# Fitting a nanobody to a Ruegeria nucleoside deaminase

The site on this Ruegeria nucleoside deaminase posed a mixed chemical problem: a strand with backbone groups available for hydrogen bonding lay among helices rich in acidic and basic side chains. A binder had to cover nonpolar patches while accommodating those charges.

Target sequence: MRELDLQHLRETIRIAKESRQAGNHPFGATLVDPNGDVLIRSGNSYKDNKGVGHAELNVAREASRLYDFEFLEKCTLYSSVEPCCMCAGACYWAGIGTVVYGMTEKRLAVLTGDNQENLTLDMPCEAVFSVGQRHVETRGPFSEIEDEVAEGHRGFWQ

Starting nanobody: QVQLVESGGGLVQAGGSLRLACIASGRTSSIRIMAWFRQAPGKEREFVAAIGSLGAPTYYGESVKGRFTISRDNAKNTVYLQMNRLKPEDTAVYFCAASTVLQVVFSGEDGFDFWGQGTQVTVSS

A model of the two together, with the target as the first chain:
């Protein structure tokens, strides 16, 4: 379980690097089925969608269009950074059963500071999930992954 | 295990149209997205358009929106690119690409595992 989580989280870090190289924010997310196969991948889409162009939202939105609730309950969304309350809500409403993240949003806030493109919310995704009528399992942060994620943000937020 | 073959390239005058086709063969049932990229001499490969395996969603690069249309015929495992109102700037080798993973944001060629050999499109003034 942990080894597979690390593998999938590192894939989100690769996606985050691609996203940064393309001029978007350094975030990545994937949807993974019960067999461990990646179904959907996305980086950030700030260039086109601005503040709502989050990687997790992009993944959850498409997942909801393509798969029914029963299937998504068995799927896992992996994210390089802890989903904010918007993205946690998107995962909840899509029916995604498990959310795994590398670096906390609180640590992200330290890296972004007062950058106007990411005035970070301070609400853990578990706080969002805990008030829902269905269970969403969360795993994270992963200490080794946090450092790898943070490295990809170096120099980006000034 | 997936092979992609492009066709339909050629020489056309500015303002004209071409229709490219990409036929997929092999283990095509696992493909979730197919896309077109292009590469002009001395430039990096540029995303043109993509289509999910169910005929949706569709995505377009900014420089081709409104002029190009991507579509697919699942019975033939074929994706088409209808290119209208062609400009000299559209001159490039056009590549078909495919992935077993649906992409939502296109940041260059990352995430595509299967590629065709390319077909030349030349738009003359």
């Amino acid at each position: 379980m942990r080894e597979l989580d690390l593998q999938h989280l590192r894939e989100t870090i690769r996606i985050a690097k691609e996203s940064r190289q393309a001029g978007n924010h350094p975030f990545g997310a994937t949807l993974v089925d019960p067999n461990g196969d990646v179904l959907i991948r996305s980086g950030n889409s700030y260039k086109d969608n601005k503040g709502v162009g989050h990687a997790e939202l992009n993944v959850a939105r498409e997942a909801s269009r393509l798969y029914d609730f029963e299937f998504l309950e068995k799927c896992t969304l992996y994210s390089s950074v802890e989903p904010c309350c918007m993205c946690a809500g998107a995962c909840y409403w899509a029916g995604i059963g498990t959310v795994v993240y590398g670096m906390t949003e609180k640590r992200l806030a330290v890296l972004t500071g007062d950058n106007q493109e990411n005035l970070t919310l301070d609400m853990p995704c578990e706080a969002v999930f805990s008030v829902g009528q269905r269970h969403v399992e969360t795993r994270g942060p992963f200490s080794e992954i946090e450092d790898e994620v943070a490295e990809g943000h170096r120099g980006f937020w000034q | 295990q997936v092979q992609l073959v492009e066709s339909g390239g050629g020489l056309v005058q500015a303002g004209g149209s071409l229709r490219l086709a990409c036929i997929a063969s092999g283990r095509t049932s696992s493909i979730r997205i197919m896309a077109w990229f292009r590469q002009a001499p001395g430039k990096e490969r540029e995303f043109v358009a993509a289509i999910g395996s169910l005929g949706a969603p569709t995505y377009y690069g900014e420089s081709v929106k409104g002029r190009f249309t991507i579509s697919r015929d699942n019975a033939k495992n074929t994706v088409y690119l209808q290119m209208n109102r062609l400009k000299p700037e559209d001159t490039a080798v056009y590549f078909c690409a495919a992935s077993t993973v649906l992409q939502v944001v296109f940041s260059g060629e990352d995430g595509f595992d299967f590629w065709g050999q390319g077909t030349q499109v030349t738009v003359s003034s």

All structures were computed, and the effect of each replacement was inferred from the modelled interface rather than measured. Numbering runs sequentially along each chain and follows no antibody scheme.

Initially, the nanobody's CDR3 paired with the target strand, L102 making backbone hydrogen bonds to target L39 and R41, and V104 to R41. Each variant was built on and compared with the template, the best design so far. Replacements were always in the binder, in CDR3 unless noted.

## V101->P + F106->I

V101 had packed against target V38, I40 and R41, while F106 had no steady contact. The pair was expected to improve binding and became the template. P101 kept the same partners and I106 gained none, so contacts did not explain the gain, although proline may have stiffened the loop.

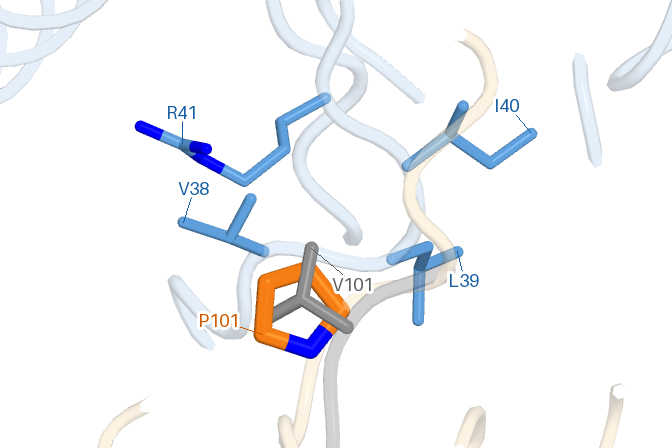
V101->P beside target V38, L39, I40 and R41, with the old side chain gray, the new one orange and target residues blue. Each close-up shows one of several predicted models, with close polar atoms joined by dashes; some don't hold up in repeat predictions, and the text doesn't count them.

## P101->V + L102->W + D110->K

P101 and L102 both touched target I40, and D110 lay against the like charge of target E18. Computed scoring placed the variant about level with the template, which was kept. W102 retained the backbone bonds and reached target L66, and K110 removed the charge conflict, but binder R32 lost target L39. Gains and losses may have cancelled.

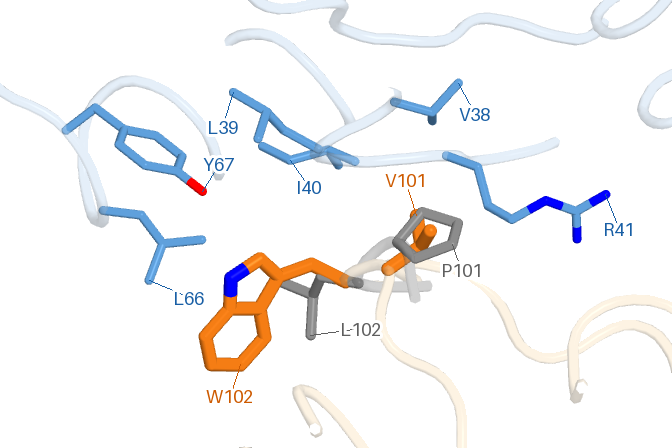
L102->W and P101->V near target V38, I40, R41 and L66.

## L102->P + S107->N + G111->T

L102 paired with the strand, S107 rested on target E18, and G111 grazed E18 and R41. Afterwards, predicted affinity was far lower, and no reliable pose emerged. Proline lacks the amide hydrogen used in strand pairing, a plausible cause, though the other replacements could have contributed.

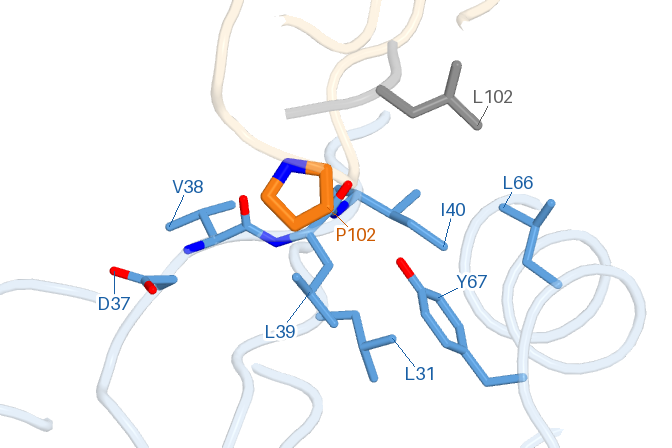
L102->P overlaid on the template's pose near target L39, I40 and L66.

## L102->I + D110->Q

L102 covered target I40, and D110 adjoined target E18. These replacements weakened modelled affinity. Both new residues kept their partners, so removing the like charge was not enough. Isoleucine's branching near the backbone may have fitted less well.

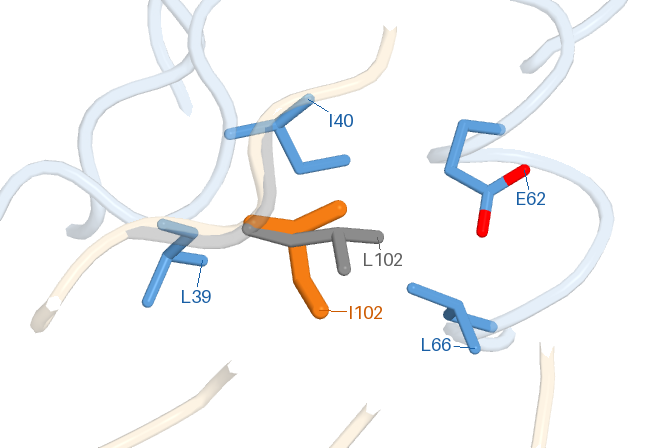
L102->I near target L39, I40, E62 and L66.

## V105->S + D110->H

V105 had brushed target S42 through S45 and N58, and D110 faced E18. For this variant, predicted binding strength shrank. S105 hydrogen-bonded to the backbone of target N44, and H110 to E18 and R41, but binder E62 approached the like-charged target D48. The new bonds may not have repaid the cost of shedding water.

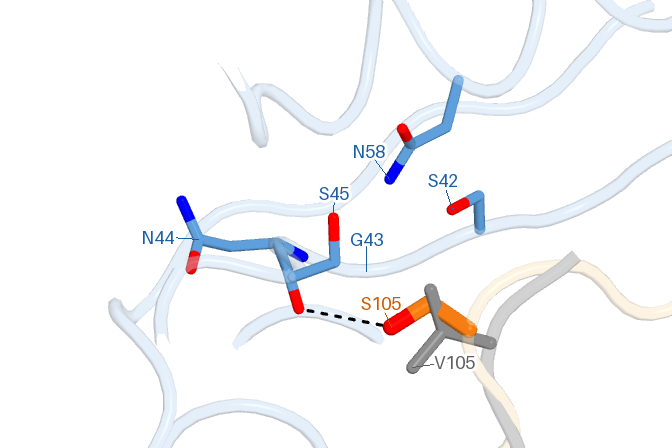
V105->S beside target S42, G43, N44, S45 and N58.

## R32->V + P101->Y + L102->M

R32, in CDR1, leaned on target L39, while P101 and L102 shared target I40. When evaluated computationally, the combination hurt binding. V32 made no steady contact, Y101 traded I40 for L39, and M102 added target E62. Lost packing may have outweighed the additions.

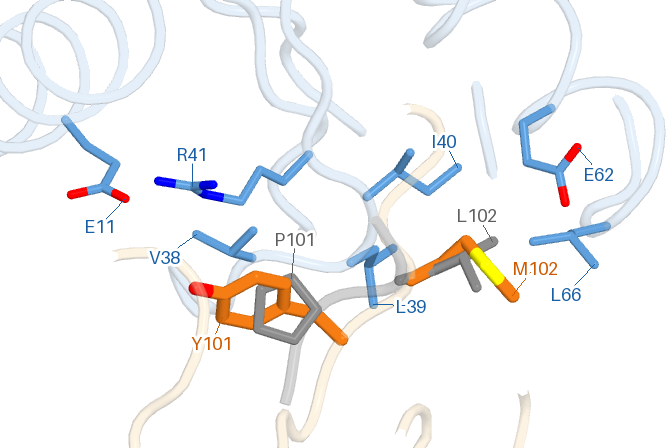
L102->M and P101->Y near target V38, L39, I40, R41 and E62.

## L102->I + D110->P

L102 again started on target I40, and D110 on E18. The pair was expected to weaken binding. I102 kept the backbone bonds and P110 still touched E18. Both variants containing I102 had now fallen short, casting suspicion on it, though each also lost D110.

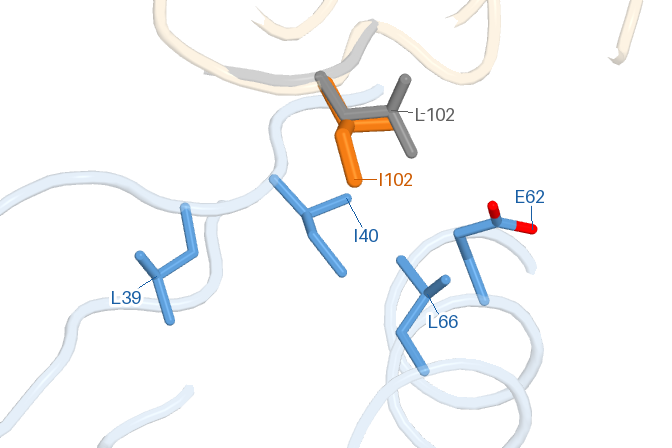
L102->I beside target L39, I40, E62 and L66.

## S107->W + D110->Y + G111->R

All three original residues lay by target E18, with G111 also skimming R41. Computed scoring put this variant far below the template. W107 met target A22, Y110 stayed on E18, and R111 formed salt bridges with target E11 and E18 while approaching the positive R41. That repulsion, or the combined bulk, may have cost more than the bridges returned.

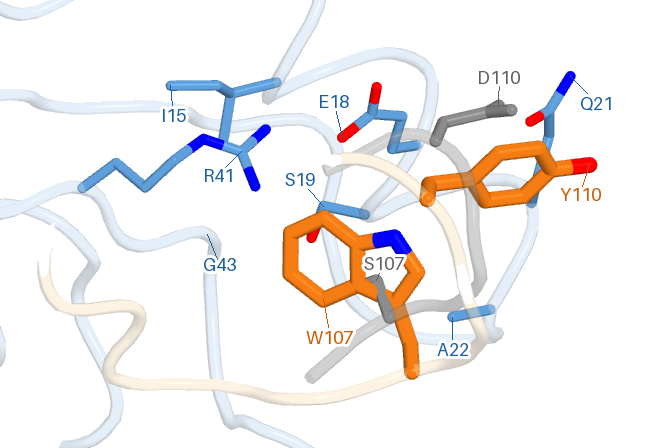
S107->W and D110->Y near target I15, E18, A22 and R41.

## L102->S + V104->Y + V105->T

L102 and V104 held the strand, V104 also nestled against target S42, N58 and E62, and V105 made only glancing contacts. Predicted affinity afterwards was much lower, with no dependable placement. Serine probably gave up nonpolar packing, and tyrosine may have been too large.

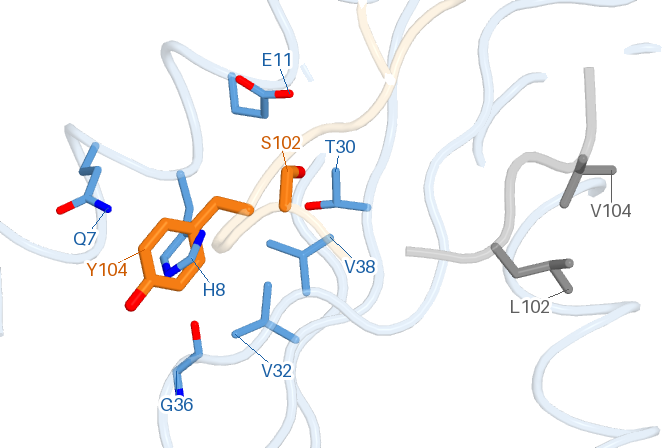
V104->Y and L102->S overlaid on the template's pose, with target residues including E11, T30, V32 and V38.

## V104->I + V105->G

V104 sat among target S42, N58 and E62, with V105 lightly touching the neighboring surface. The replacements greatly weakened modelled affinity. I104 kept its partners and added target I40, but G105 had no steady contact and binder S107 left E18. Glycine may have loosened the loop.

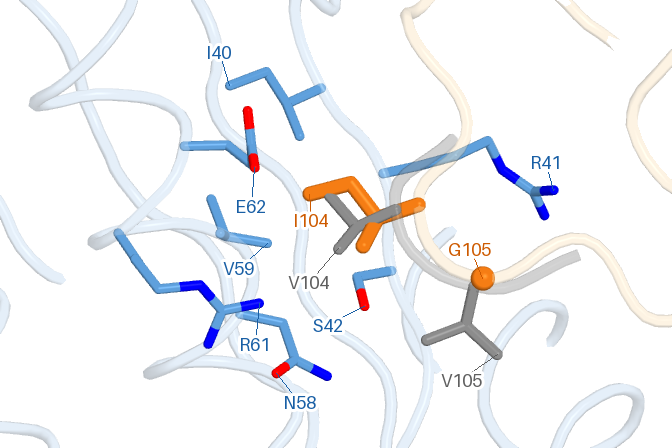
V104->I and V105->G near target I40, S42, N58 and E62.

## T100->D + G111->P

T100 had just reached target V38, and G111 scarcely met E18 and R41. Predicted binding strength shrank sharply, and the binder could not be placed with confidence. Such faint contacts explained little, though proline may have forced an unsuitable loop shape.

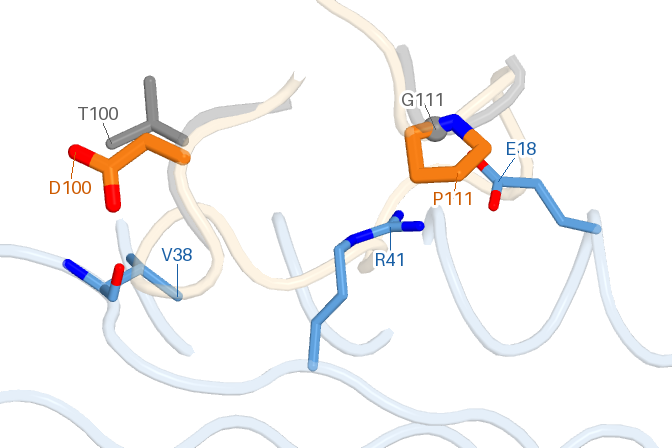
G111->P and T100->D overlaid on the template's pose near target E18, V38 and R41.

## R32->K + L102->A

R32 in CDR1 touched target L39, and L102 covered I40. Evaluation of the model indicated that the pair hurt binding. K32 only grazed target Y67, and binder P101 lost R41. A102 kept the backbone bonds but presumably buried less of I40.

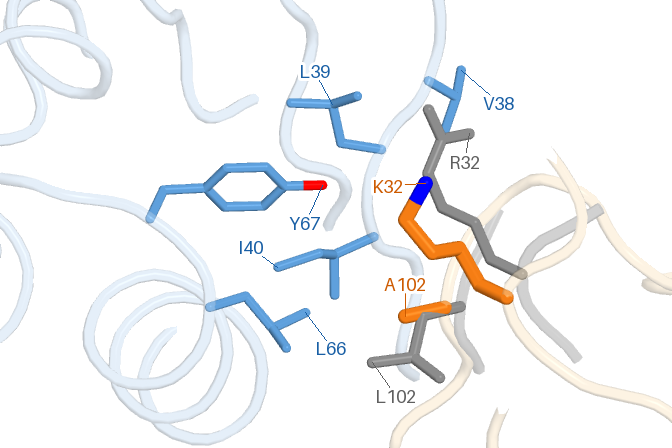
L102->A and R32->K near target L39, I40 and Y67.

## G55->T + V104->I + G111->Y

G55, in CDR2, had no steady partner, V104 bonded to the backbone of target R41, and G111 hardly touched the target. The combination was expected to improve binding and became the template.

The pose shifted. T55 hydrogen-bonded to target E62 and packed on R65, I104 added a backbone bond to G43, and Y111 lay against R41. Binder E62 formed a salt bridge with target K47, V105 met G43 and I106 reached I15, while R32 and P101 lost contacts. The broader interface probably helped, but no single replacement could be credited, especially as I104 had also appeared in a much poorer variant.

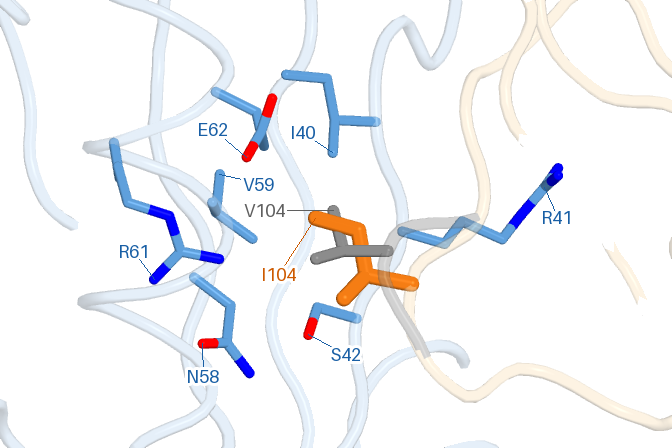
V104->I near target I40, R41, S42, N58 and E62.

## I106->F + Y111->G

I106 now packed against target I15, R41 and S42, and Y111 against R41. Computed scoring placed this double reversion far below the template. The pose moved, F106 had no steady contact, and G111 barely reached R41. Despite some contacts gained elsewhere, the salt bridge to target K47 and the I104 backbone bond to R41 disappeared, suggesting that one or both replaced residues had steadied the pose.

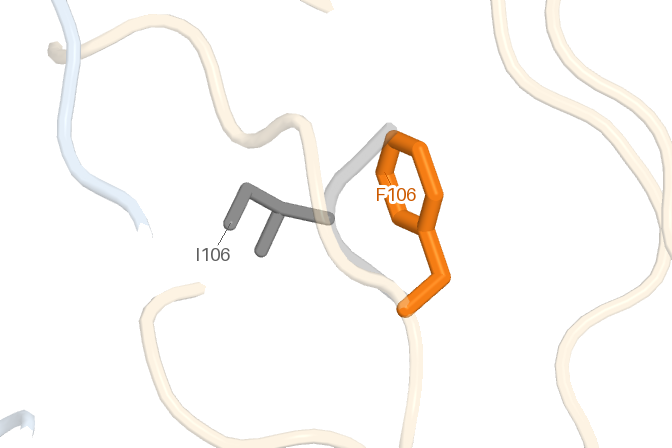
I106->F with the old binder overlaid on the new pose and no target residue close enough to draw.

## T55->H + I104->G + S107->F

T55 in CDR2 bonded to target E62, I104 packed among S42, N58 and E62, and S107 grazed E18. Afterwards, predicted affinity was far lower and the pose uncertain. Removing the side chain at 104 probably left a gap, although the two larger residues may also have interfered.

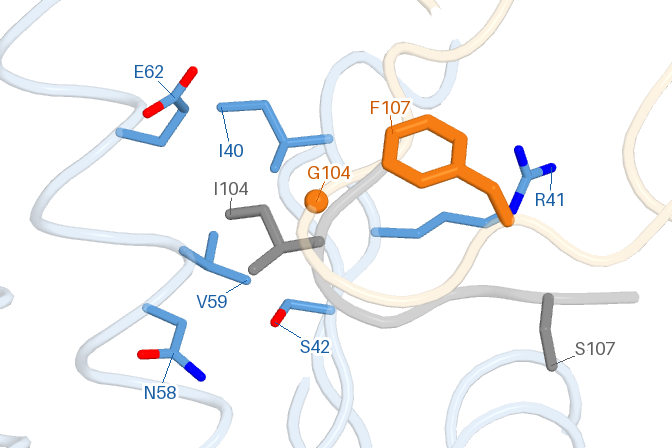
I104->G and S107->F near target I40, S42, N58 and E62.

## T55->I + L102->F + Y111->K

T55 and L102 both contacted target E62, and Y111 covered R41. These replacements greatly weakened modelled affinity, leaving no trustworthy pose. Isoleucine could not supply threonine's hydroxyl, and lysine may have repelled R41. Bulk at 102 was a less convincing cause, since tryptophan had been tolerated in an earlier template.

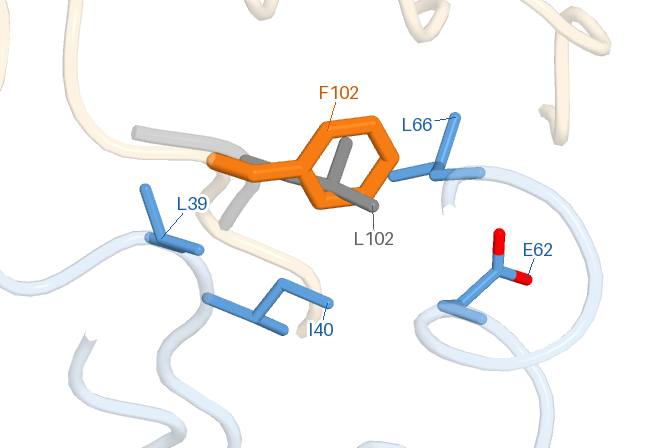
L102->F near target L39, I40, E62 and L66.

## I33->T + T100->K

Neither I33, in CDR1, nor T100 had steady contact with the target. For this variant, predicted binding strength grew, and it became the template. The new residues made no steady contact either, but Y111 gained a hydrogen bond to target E18 as binder G108 lost one. The effect was presumably indirect, perhaps through loop shape.

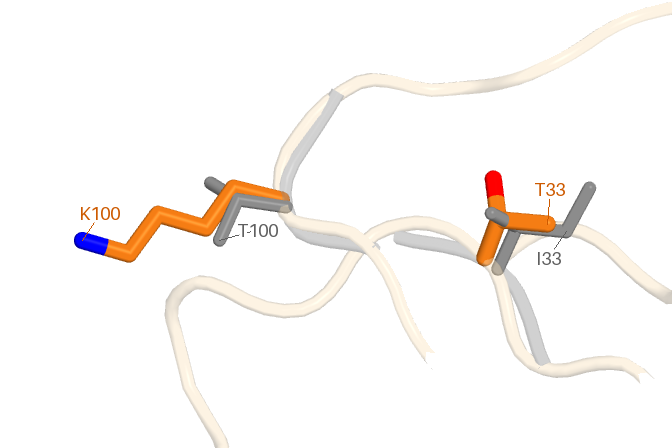
I33->T and T100->K, with no target residue close enough to draw.

## Y59->L + Y111->F

Y59, in CDR2, skimmed target A22 and N24, while Y111 packed on I15, E18 and R41 and hydrogen-bonded to E18. In the computed evaluation, the pair neither clearly helped nor hurt binding, so the template stayed. L59 had no steady contact. F111 lost the bond to E18 but kept the packing, reached target R14 and bonded through its backbone to R41. Elsewhere, binder R32 and Q103 gained hydrogen bonds, while binder K65 lost its salt bridge to target D48. The ring seemed to matter more than its hydroxyl.

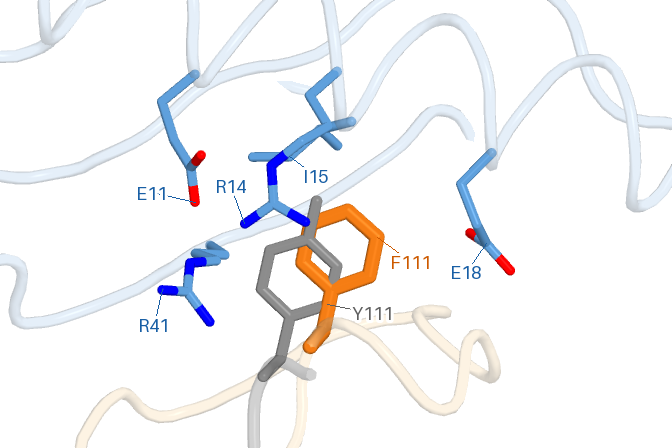
Y111->F near target E11, R14, I15, E18 and R41.

## The final design

The best design carried I33->T + G55->T + T100->K + V101->P + V104->I + F106->I + G111->Y. It was predicted to bind far better than the starting nanobody, with a confidently modelled interface.

Final sequence: QVQLVESGGGLVQAGGSLRLACIASGRTSSIRTMAWFRQAPGKEREFVAAIGSLTAPTYYGESVKGRFTISRDNAKNTVYLQMNRLKPEDTAVYFCAASKPLQIVISGEDYFDFWGQGTQVTVSS

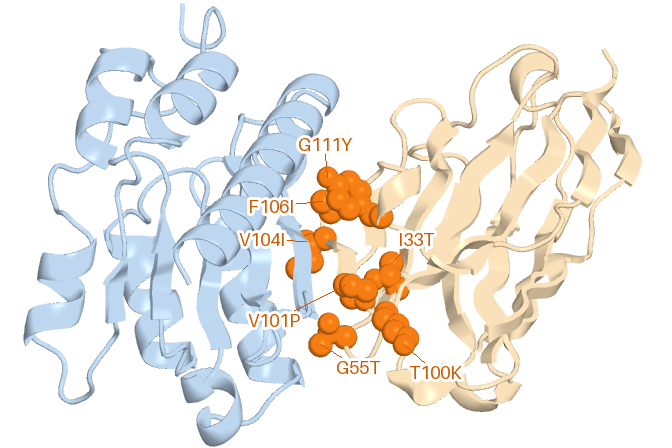
The final complex, with the target pale blue, the binder pale orange and side chains that differ from the start as orange spheres.

## What the target wanted from a binder

The predictions favored CDR3 backbone pairing with target L39, R41 and G43, supported by nonpolar side chains: leucine at 102 over target I40, isoleucine at 104 against S42, N58 and E62, valine at 105, and isoleucine at 106 against I15. An aromatic ring at 111 suited target I15, E18 and R41. Polar contacts completed the interface, with binder T55 bonding to target E62, and framework E62 and K65 pairing with target K47 and D48.

The predictions disfavored variants with proline or small residues at 102, glycine at 104 or 105, or a positive charge at 111 beside target R41. Removing the acid at 110 never yielded a predicted gain. Because replacements always came in groups, these preferences remained inferences about combinations.